The target is the plasmid stabilization system protein ParE from Duganella.

Target sequence: MTKPYSINVTHRAAAQIQRLAAWWQLNRPAASDAVSIELERAFALLAISPNLGTFARNAKLAGVRRIHLAKIHHHLYYRVRADAVDVLALWHTSRGNAPPV

Starting nanobody, numbered sequentially along the chain: DVQLVESGGGLVQPGGSLRLSCAASGFTVNSRNMGWFRQAPGKEREFIGAIIPGTDIAFYAVSVKGRFTISRDNSKNTLYLQMNSLRPEDTAVYYCAANAPGRNSLQEKDYWGQGTLVTVSS

Predicted complex (target, then binder):
């Protein structure tokens, strides 16, 4: 099957995205759309190639993967289901712990 | 009591622009996962894009990226689809859709409008 995977964004991940996007618009006005650009690219990529991210070995759930969103200094944590991707967290790369997923 | 009413469809020439509106009632547009879909004659319904609740971040199908923009006006409780650089292939009935509370899918929707026809023809 070549159909794209559905993208589900959890309430926790949506809240993290909202906080970062609001912060970026206030503190980085010259690049105020960086969060949206990075996430649009990430979601499009995951819909087609969901297994490209590396496993997050310190996550609580089995099978959690992450990809690096370098321009916004975050990892996007997600899990692949049968025909869907669950976006679980948006987590700053400088934090020493994994998100509680 | 949830209703979605699309408007703004019509006949437009190739290369033109059109703005569709989706007036929502029974919930606030910022509170739900919402998106736009279309169905051309004889084809399956196609996802166009969705907007993440509480953000200005939208996800678009490859076929429309760079030409279509989703936005909302919370004061009017309305979701918009700005369509630029229209092509004959964009001819379809356009639908606004929303999820039930607590549903997270960008592409799978629970509530649908009746649709508005867009015809792109010279």
């Amino acid at each position: 099957m070549t159909k794209p995977y559905s993208i589900n964004v959890t309430h926790r991940a949506a809240a993290q995205i909202q906080r970062l996007a609001a912060w970026w618009q206030l503190n980085r006005p010259a690049a105020s759309d960086a969060v949206s650009i990075e996430l649009e690219r990430a979601f499009a990529l995951l819909a087609i190639s969901p297994n490209l991210g590396t496993f997050a070995r310190n996550a609580k759930l089995a099978g959690v993967r992450r990809i690096h969103l370098a321009k916004i200094h975050h990892h996007l944590y997600y899990r692949v289901r049968a025909d869907a991707v669950d976006v679980l967290a948006l987590w700053h790369t400088s934090r020493g712990n994994a998100p509680p997923v | 009591d949830v209703q979605l009413v699309e408007s703004g469809g019509g006949l437009v020439q190739p290369g033109g622009s059109l703005r569709l509106s989706c007036a929502a009632s029974g919930f606030t547009v910022n509170s739900r996962n919402m998106g736009w879909f279309r169905q051309a004659p004889g084809k399956e319904r196609e996802f166009i894009g969705a907007i993440i609740p509480g953000t200005d971040i939208a996800f678009y199908a490859v076929s429309v990226k760079g030409r279509f923009t989703i936005s909302r006006d919370n004061s009017k409780n309305t979701l918009y689809l700005q369509m630029n650089s229209l092509r004959p292939e964009d001819t379809a009935v356009y639908y606004c859709a929303a999820n039930a509370p607590g549903r997270n899918s960008l592409q799978e929707k629970d509530y649908w409008g009746q649709g508005t026809l867009v015809t792109v023809s010279s």

All structures and effects on binding described here come from computation, not from measurement.

The first mutant carries Pro53→Arg in the nanobody's CDR2 and is predicted to improve binding greatly over the starting design. Proline makes no consistent contact with ParE, whereas arginine hydrogen-bonds to the backbone of target Val9 and lies against target His11. Binder Ile52 also gains contact with Val9, although the salt bridge from binder Lys65 to target Glu40 disappears. A long side chain that donates hydrogen bonds seems well suited to reaching this part of the target. The mutant becomes the running best.

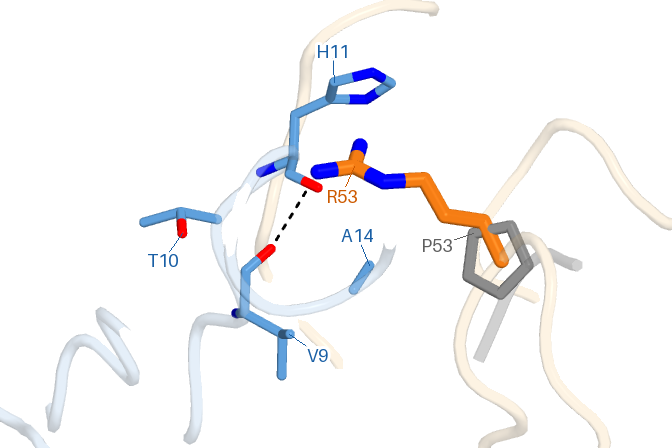
Pro53→Arg beside target Val9, Thr10, His11 and Ala14, with the old side chain gray, the new one orange and target residues blue. Here and below, any dashes link polar atoms that lie close in one sampled model; only those that persist from model to model count as bonds in the text.

Ile52→Gln and Gly54→Ala, made together on the running best, are predicted to impair binding severely. Ile52 had rested against target Val9 and Phe43, while Gly54 only grazed target Gln18. The mutant cannot be placed reliably on ParE. Putting a polar amide against hydrophobic side chains is a plausible cause, but the alanine may also contribute.

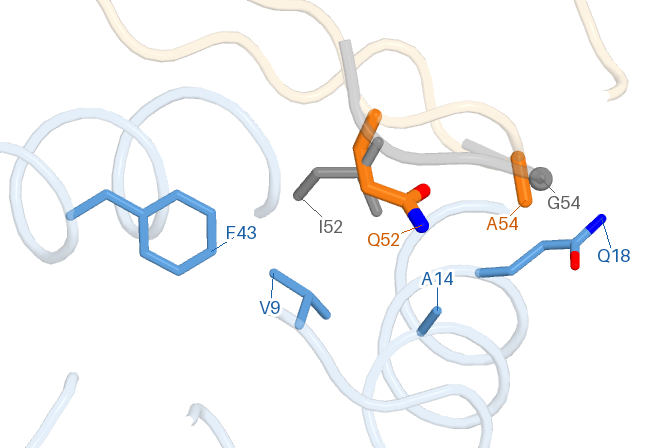
Ile52→Gln and Gly54→Ala, with target Val9, Ala14, Gln18 and Phe43.

The single change Ile52→Asp strongly impairs predicted binding, and again no dependable model of the complex emerges. Here the effect belongs to position 52 alone. Aspartate probably gives up isoleucine's nonpolar contact with target Val9 and Phe43 while bringing a charge that is costly to remove from water.

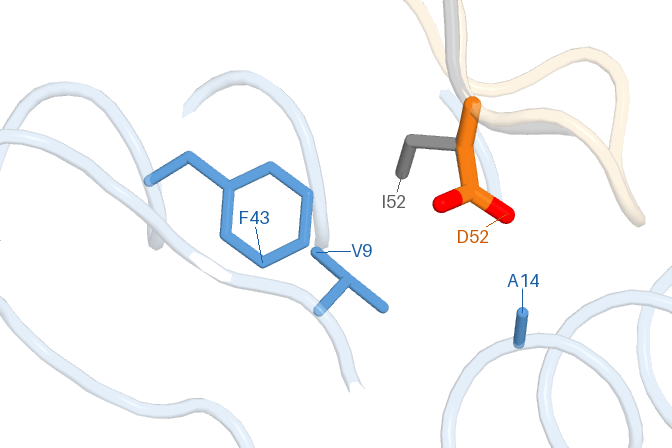
Ile52→Asp laid onto the running best's pose, near target Val9, Ala14 and Phe43.

Further along CDR2, Ile57→Tyr with Ala58→His is predicted to impair binding greatly. Ile57 had fitted against Ser36 and Leu39 on a target helix, and Ala58 had brushed target Glu40. Both replacements are bulky rings that may not fit there, though the mutant's position is too uncertain to identify a clash.

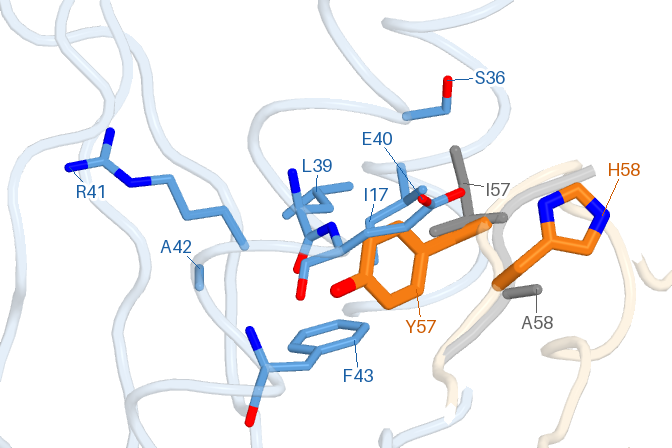
Ile57→Tyr and Ala58→His laid onto the running best's pose, with target Ile17, Ser36 and Leu39 through Phe43.

Combining Arg53→Tyr with Ile57→Arg is predicted to impair binding by a wide margin. Tyr53 still meets target His11 but lacks the hydrogen bond to the Val9 backbone. Arg57 leaves target Ser36 and Leu39 to hydrogen-bond with target Gln25 and the backbone of Ala21. Neighboring contacts shift too, with binder Phe59 trading target Ala44 for Glu40. The new interactions apparently fail to repay the lost ones, but the cost cannot be divided between the changes.

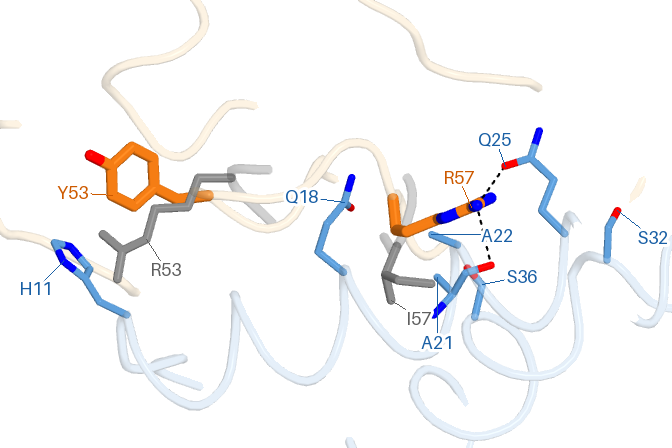
Arg53→Tyr and Ile57→Arg among target residues including His11, Ala21, Gln25 and Ser36.

In CDR3, Asn104→Ser sharply impairs predicted binding. Asparagine lies against Asn8 and Val9 of a target strand and forms a backbone-to-backbone hydrogen bond with Val9. Serine keeps all of this and adds a hydrogen bond to the Val9 backbone, so the contacts do not explain the result.

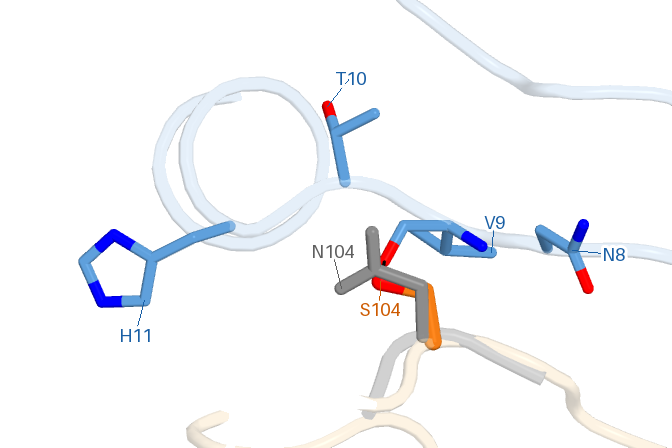
Asn104→Ser alongside target Asn8, Val9, Thr10 and His11.

The next mutant, Gln107→Asn, is predicted to impair binding. Glutamine contacts Ser6 and Ile7 on the same target strand and hydrogen-bonds to the Ile7 backbone. Asparagine retains that bond and the Ser6 contact but no longer packs against Ile7. Since both residues end in an amide, the difference probably lies in glutamine's extra methylene and the reach it provides.

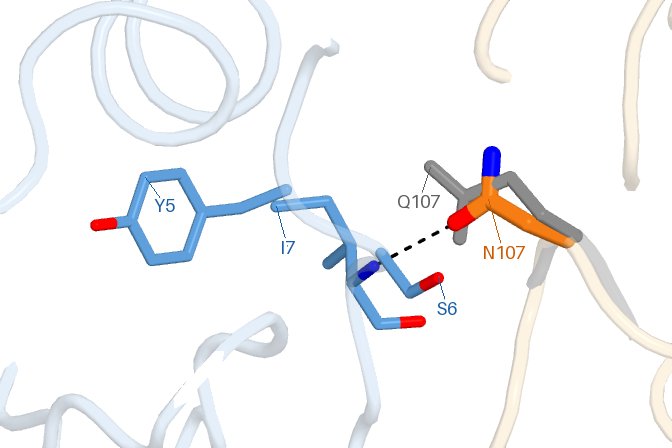
Gln107→Asn next to target Tyr5, Ser6 and Ile7.

Together, Ser105→Trp and Gln107→Thr are predicted to impair binding heavily. In the running best, Ser105 skims target Ile7 and Asn8, and Gln107 engages the same strand. The mutant docks differently, leaving Trp105 in faint contact with target Ser36 and Thr107 with target Gln18 and Ala21. The loss may therefore reflect a rearranged interface more than any single contact.

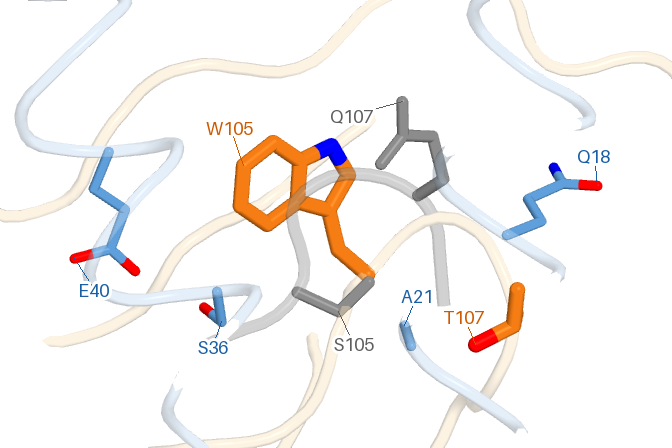
Ser105→Trp and Gln107→Thr, with the earlier binder laid onto the mutant's pose, near target Gln18, Ala21, Ser36 and Glu40.

Arg53→Gly impairs predicted binding. Without a side chain, the position loses its hydrogen bond to the backbone of target Val9 and its contact with target His11, and nothing stable replaces them. This suggests that arginine contributes through its own interactions, beyond any benefit of removing the original proline.

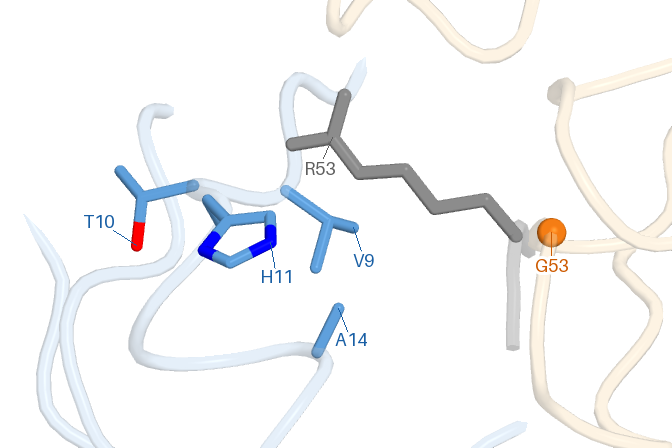
Arg53→Gly, with target Val9, Thr10, His11 and Ala14.

With Leu106→Asn, predicted binding is severely impaired. Leucine pairs its backbone with that of target Ile7 and sets its side chain among target Ile7, Val9 and Phe43, where strand meets helix. The mutant has no trustworthy bound arrangement. Asparagine is similarly branched but polar, and is probably a poor partner for this hydrophobic patch.

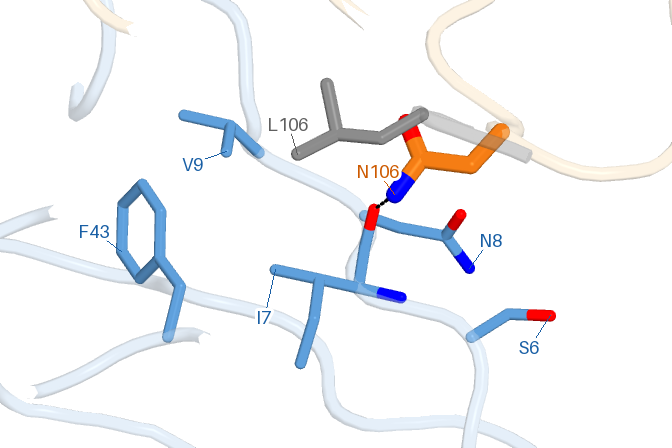
Leu106→Asn, with target Ser6, Ile7, Asn8, Val9 and Phe43.

A mutant bearing Phe59→Asn and Asn104→Ser is predicted to impair binding greatly. Asn59 keeps phenylalanine's contact with target Phe43 but loses target Ala44. Ser104 retains only its backbone pairing with target Val9. Elsewhere in the binder, Leu106 parts from Phe43, while Arg53 gains a hydrogen bond to target His11. Because Asn104→Ser is very costly alone, this mutant says little about position 59.

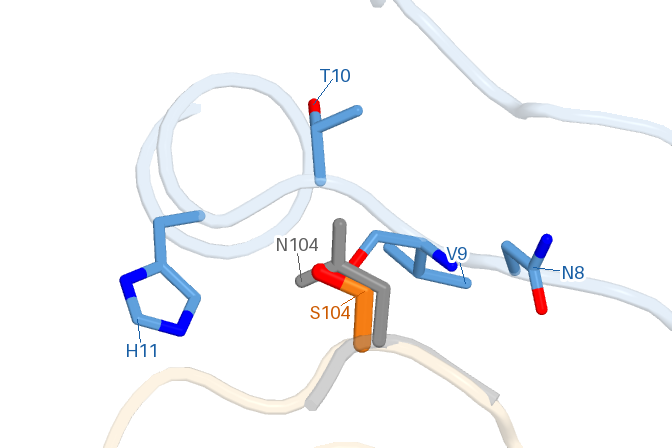
The Asn104→Ser site of the double mutant, beside target Asn8, Val9, Thr10 and His11.

The change Arg53→Leu is expected to impair binding. Leucine only brushes target His11 and Ala14, and its side chain cannot hydrogen-bond to the Val9 backbone. Binder Thr55 gains contact with Ala14, and binder Asp56 gains hydrogen bonding to target Gln18, but these evidently do not compensate. Nonpolar bulk seems no substitute for arginine's length and polar tip.

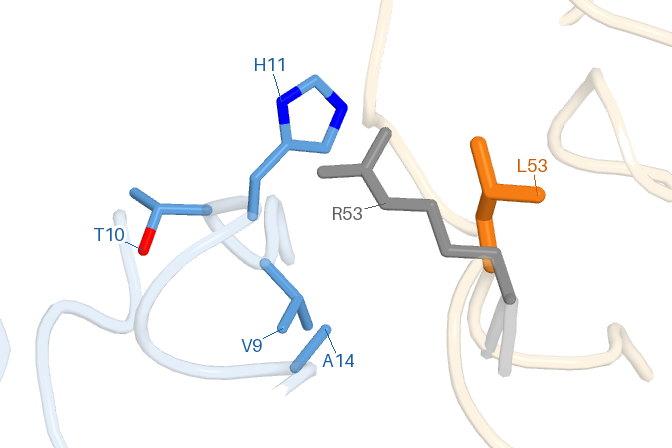
Arg53→Leu near target Val9, Thr10, His11 and Ala14.

On its own, Gln107→Thr is predicted to impair binding. Threonine contacts and hydrogen-bonds to target Ser6 but gives up glutamine's interactions with target Ile7. Binder Asn104 also shifts its packing from target Asn8 to Thr10. As with asparagine at position 107, a shorter polar side chain appears unable to engage the strand as fully.

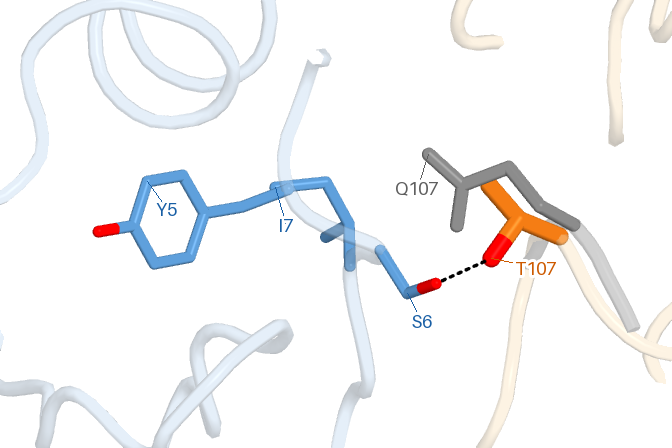
Gln107→Thr beside target Tyr5, Ser6 and Ile7.

Back in CDR2, Thr55→Leu strongly impairs modelled binding. Leucine preserves threonine's contact with target Gln18 and adds Ile17 on the same helix, but binder Ile52 loses touch with target Val9. One reading is that the larger side chain nudges the loop, gaining a contact at the expense of a more valuable one.

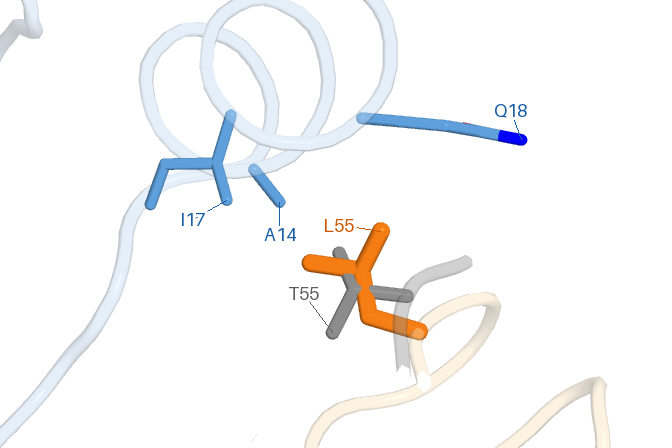
Thr55→Leu, with target Ala14, Ile17 and Gln18.

For Leu106→Ala, the prediction is greatly impaired binding, with no reliable placement on ParE. Alanine is nonpolar and could in principle keep the backbone pairing with target Ile7, but its methyl group probably cannot fill leucine's space among target Ile7, Val9 and Phe43. Taken with the asparagine mutant, this suggests that the site needs both volume and hydrophobicity.

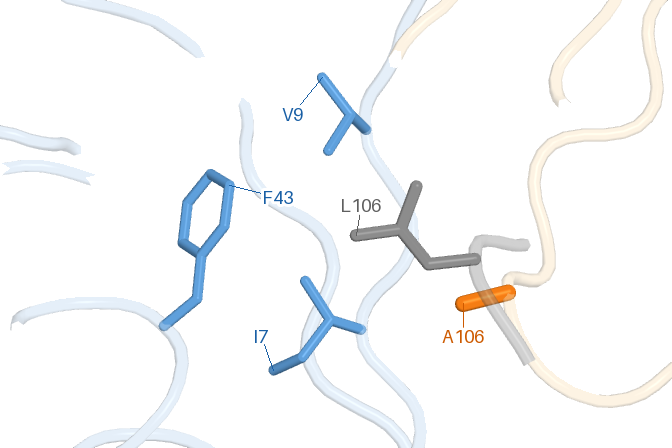
Leu106→Ala, with target Ile7, Val9 and Phe43.

Phe59→Tyr and Gly102→Asp, made together, are predicted to improve binding. Tyrosine keeps an aromatic ring against target Phe43 and Ala44, and Asp102 lightly touches target His11, where glycine had no lasting contact. Other gains lie nearby: binder Arg53 and the backbone of binder Pro101 now hydrogen-bond to His11, and binder Asn104 reaches target Thr10. A better fit around His11 may explain the improvement, though neither change can be credited separately. Both join Arg53 in the new running best.

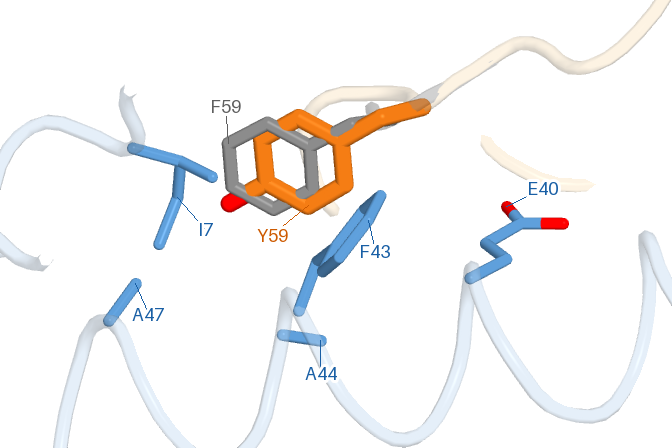
Phe59→Tyr among target Ile7, Glu40, Phe43, Ala44 and Ala47.

Adding Gly54→Asn and Ser105→Tyr to this running best is predicted to impair binding. Position 54 still only grazes target Gln18. Tyr105 does more than serine did, resting on target Ser6 and Asn8 and hydrogen-bonding to target Arg81, and binder Glu108 gains a hydrogen bond to Ser6. However, binder Pro101 loses its bond to target His11, and binder Asn104 loses target Asn8 and Thr10. The displaced contacts may be worth more than the added ones.

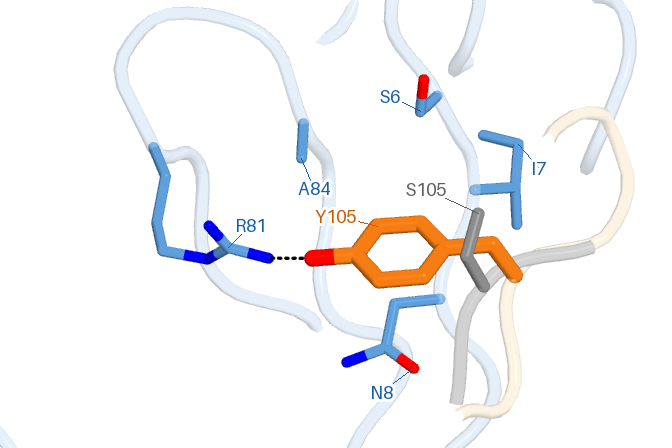
Ser105→Tyr, with target Ser6, Ile7, Asn8, Arg81 and Ala84.

The pairing of Thr55→Tyr with Leu106→Val severely impairs predicted binding and leaves the bound arrangement uncertain. Tyrosine puts a large ring where threonine met target Gln18, while valine shortens the side chain that reached target Ile7, Val9 and Phe43. Given the earlier single changes at these positions, either could be responsible.

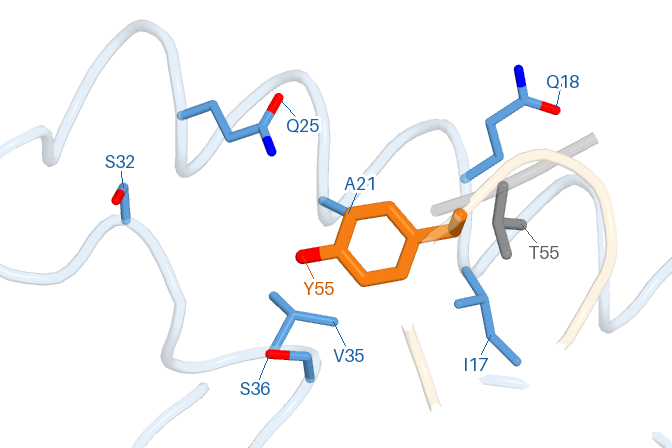
Thr55→Tyr, with target residues including Ile17, Gln18, Ala21, Val35 and Ser36.

The best design overall carries Pro53→Arg, Phe59→Tyr and Gly102→Asp. These changes are predicted to improve binding greatly over the start, and the interface is modelled with moderate confidence.

Final sequence: DVQLVESGGGLVQPGGSLRLSCAASGFTVNSRNMGWFRQAPGKEREFIGAIIRGTDIAYYAVSVKGRFTISRDNSKNTLYLQMNSLRPEDTAVYYCAANAPDRNSLQEKDYWGQGTLVTVSS

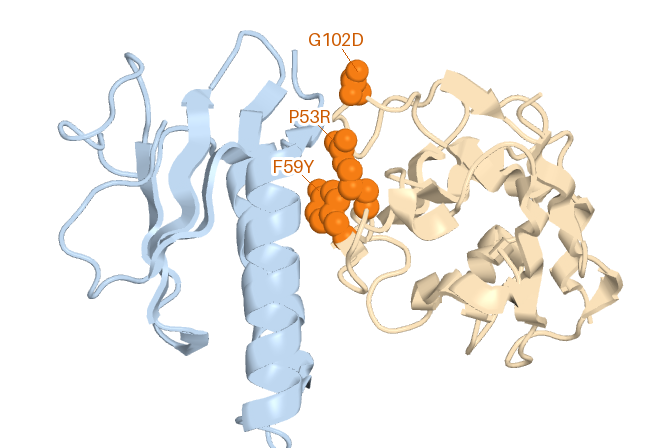
The final complex, with ParE pale blue, the nanobody pale orange and the side chains from Pro53→Arg, Phe59→Tyr and Gly102→Asp as orange spheres.

The predictions favor a binder that covers ParE's hydrophobic patch of Ile7, Val9 and Phe43 with sizable aliphatic side chains, here Ile52 and Leu106. They also favor a CDR3 that runs along the target strand, pairing the backbones of binder Asn104 and Leu106 with target Val9 and Ile7. Asparagine is preferred to serine at 104, and glutamine to shorter polar residues at 107.

In CDR2, arginine is the best of the residues tried at 53, and in the final model it lies against and hydrogen-bonds to target His11. The compact Thr55 meets target Gln18, Ile57 sits among target Ile17, Val35, Ser36 and Leu39, and an aromatic ring at 59 covers target Phe43 and Ala44. Binder Tyr59 and Asp102 are supported only as a pair.

The changes to avoid, on these predictions, are a negative charge at binder position 52, a small or polar residue at 106, and added bulk at 55. Large replacements at 57 and 105 are also suspect, although they appear only in double mutants. Extra contacts are not enough in themselves: the favored designs add interactions around target His11 while keeping the hydrophobic packing and strand pairing intact.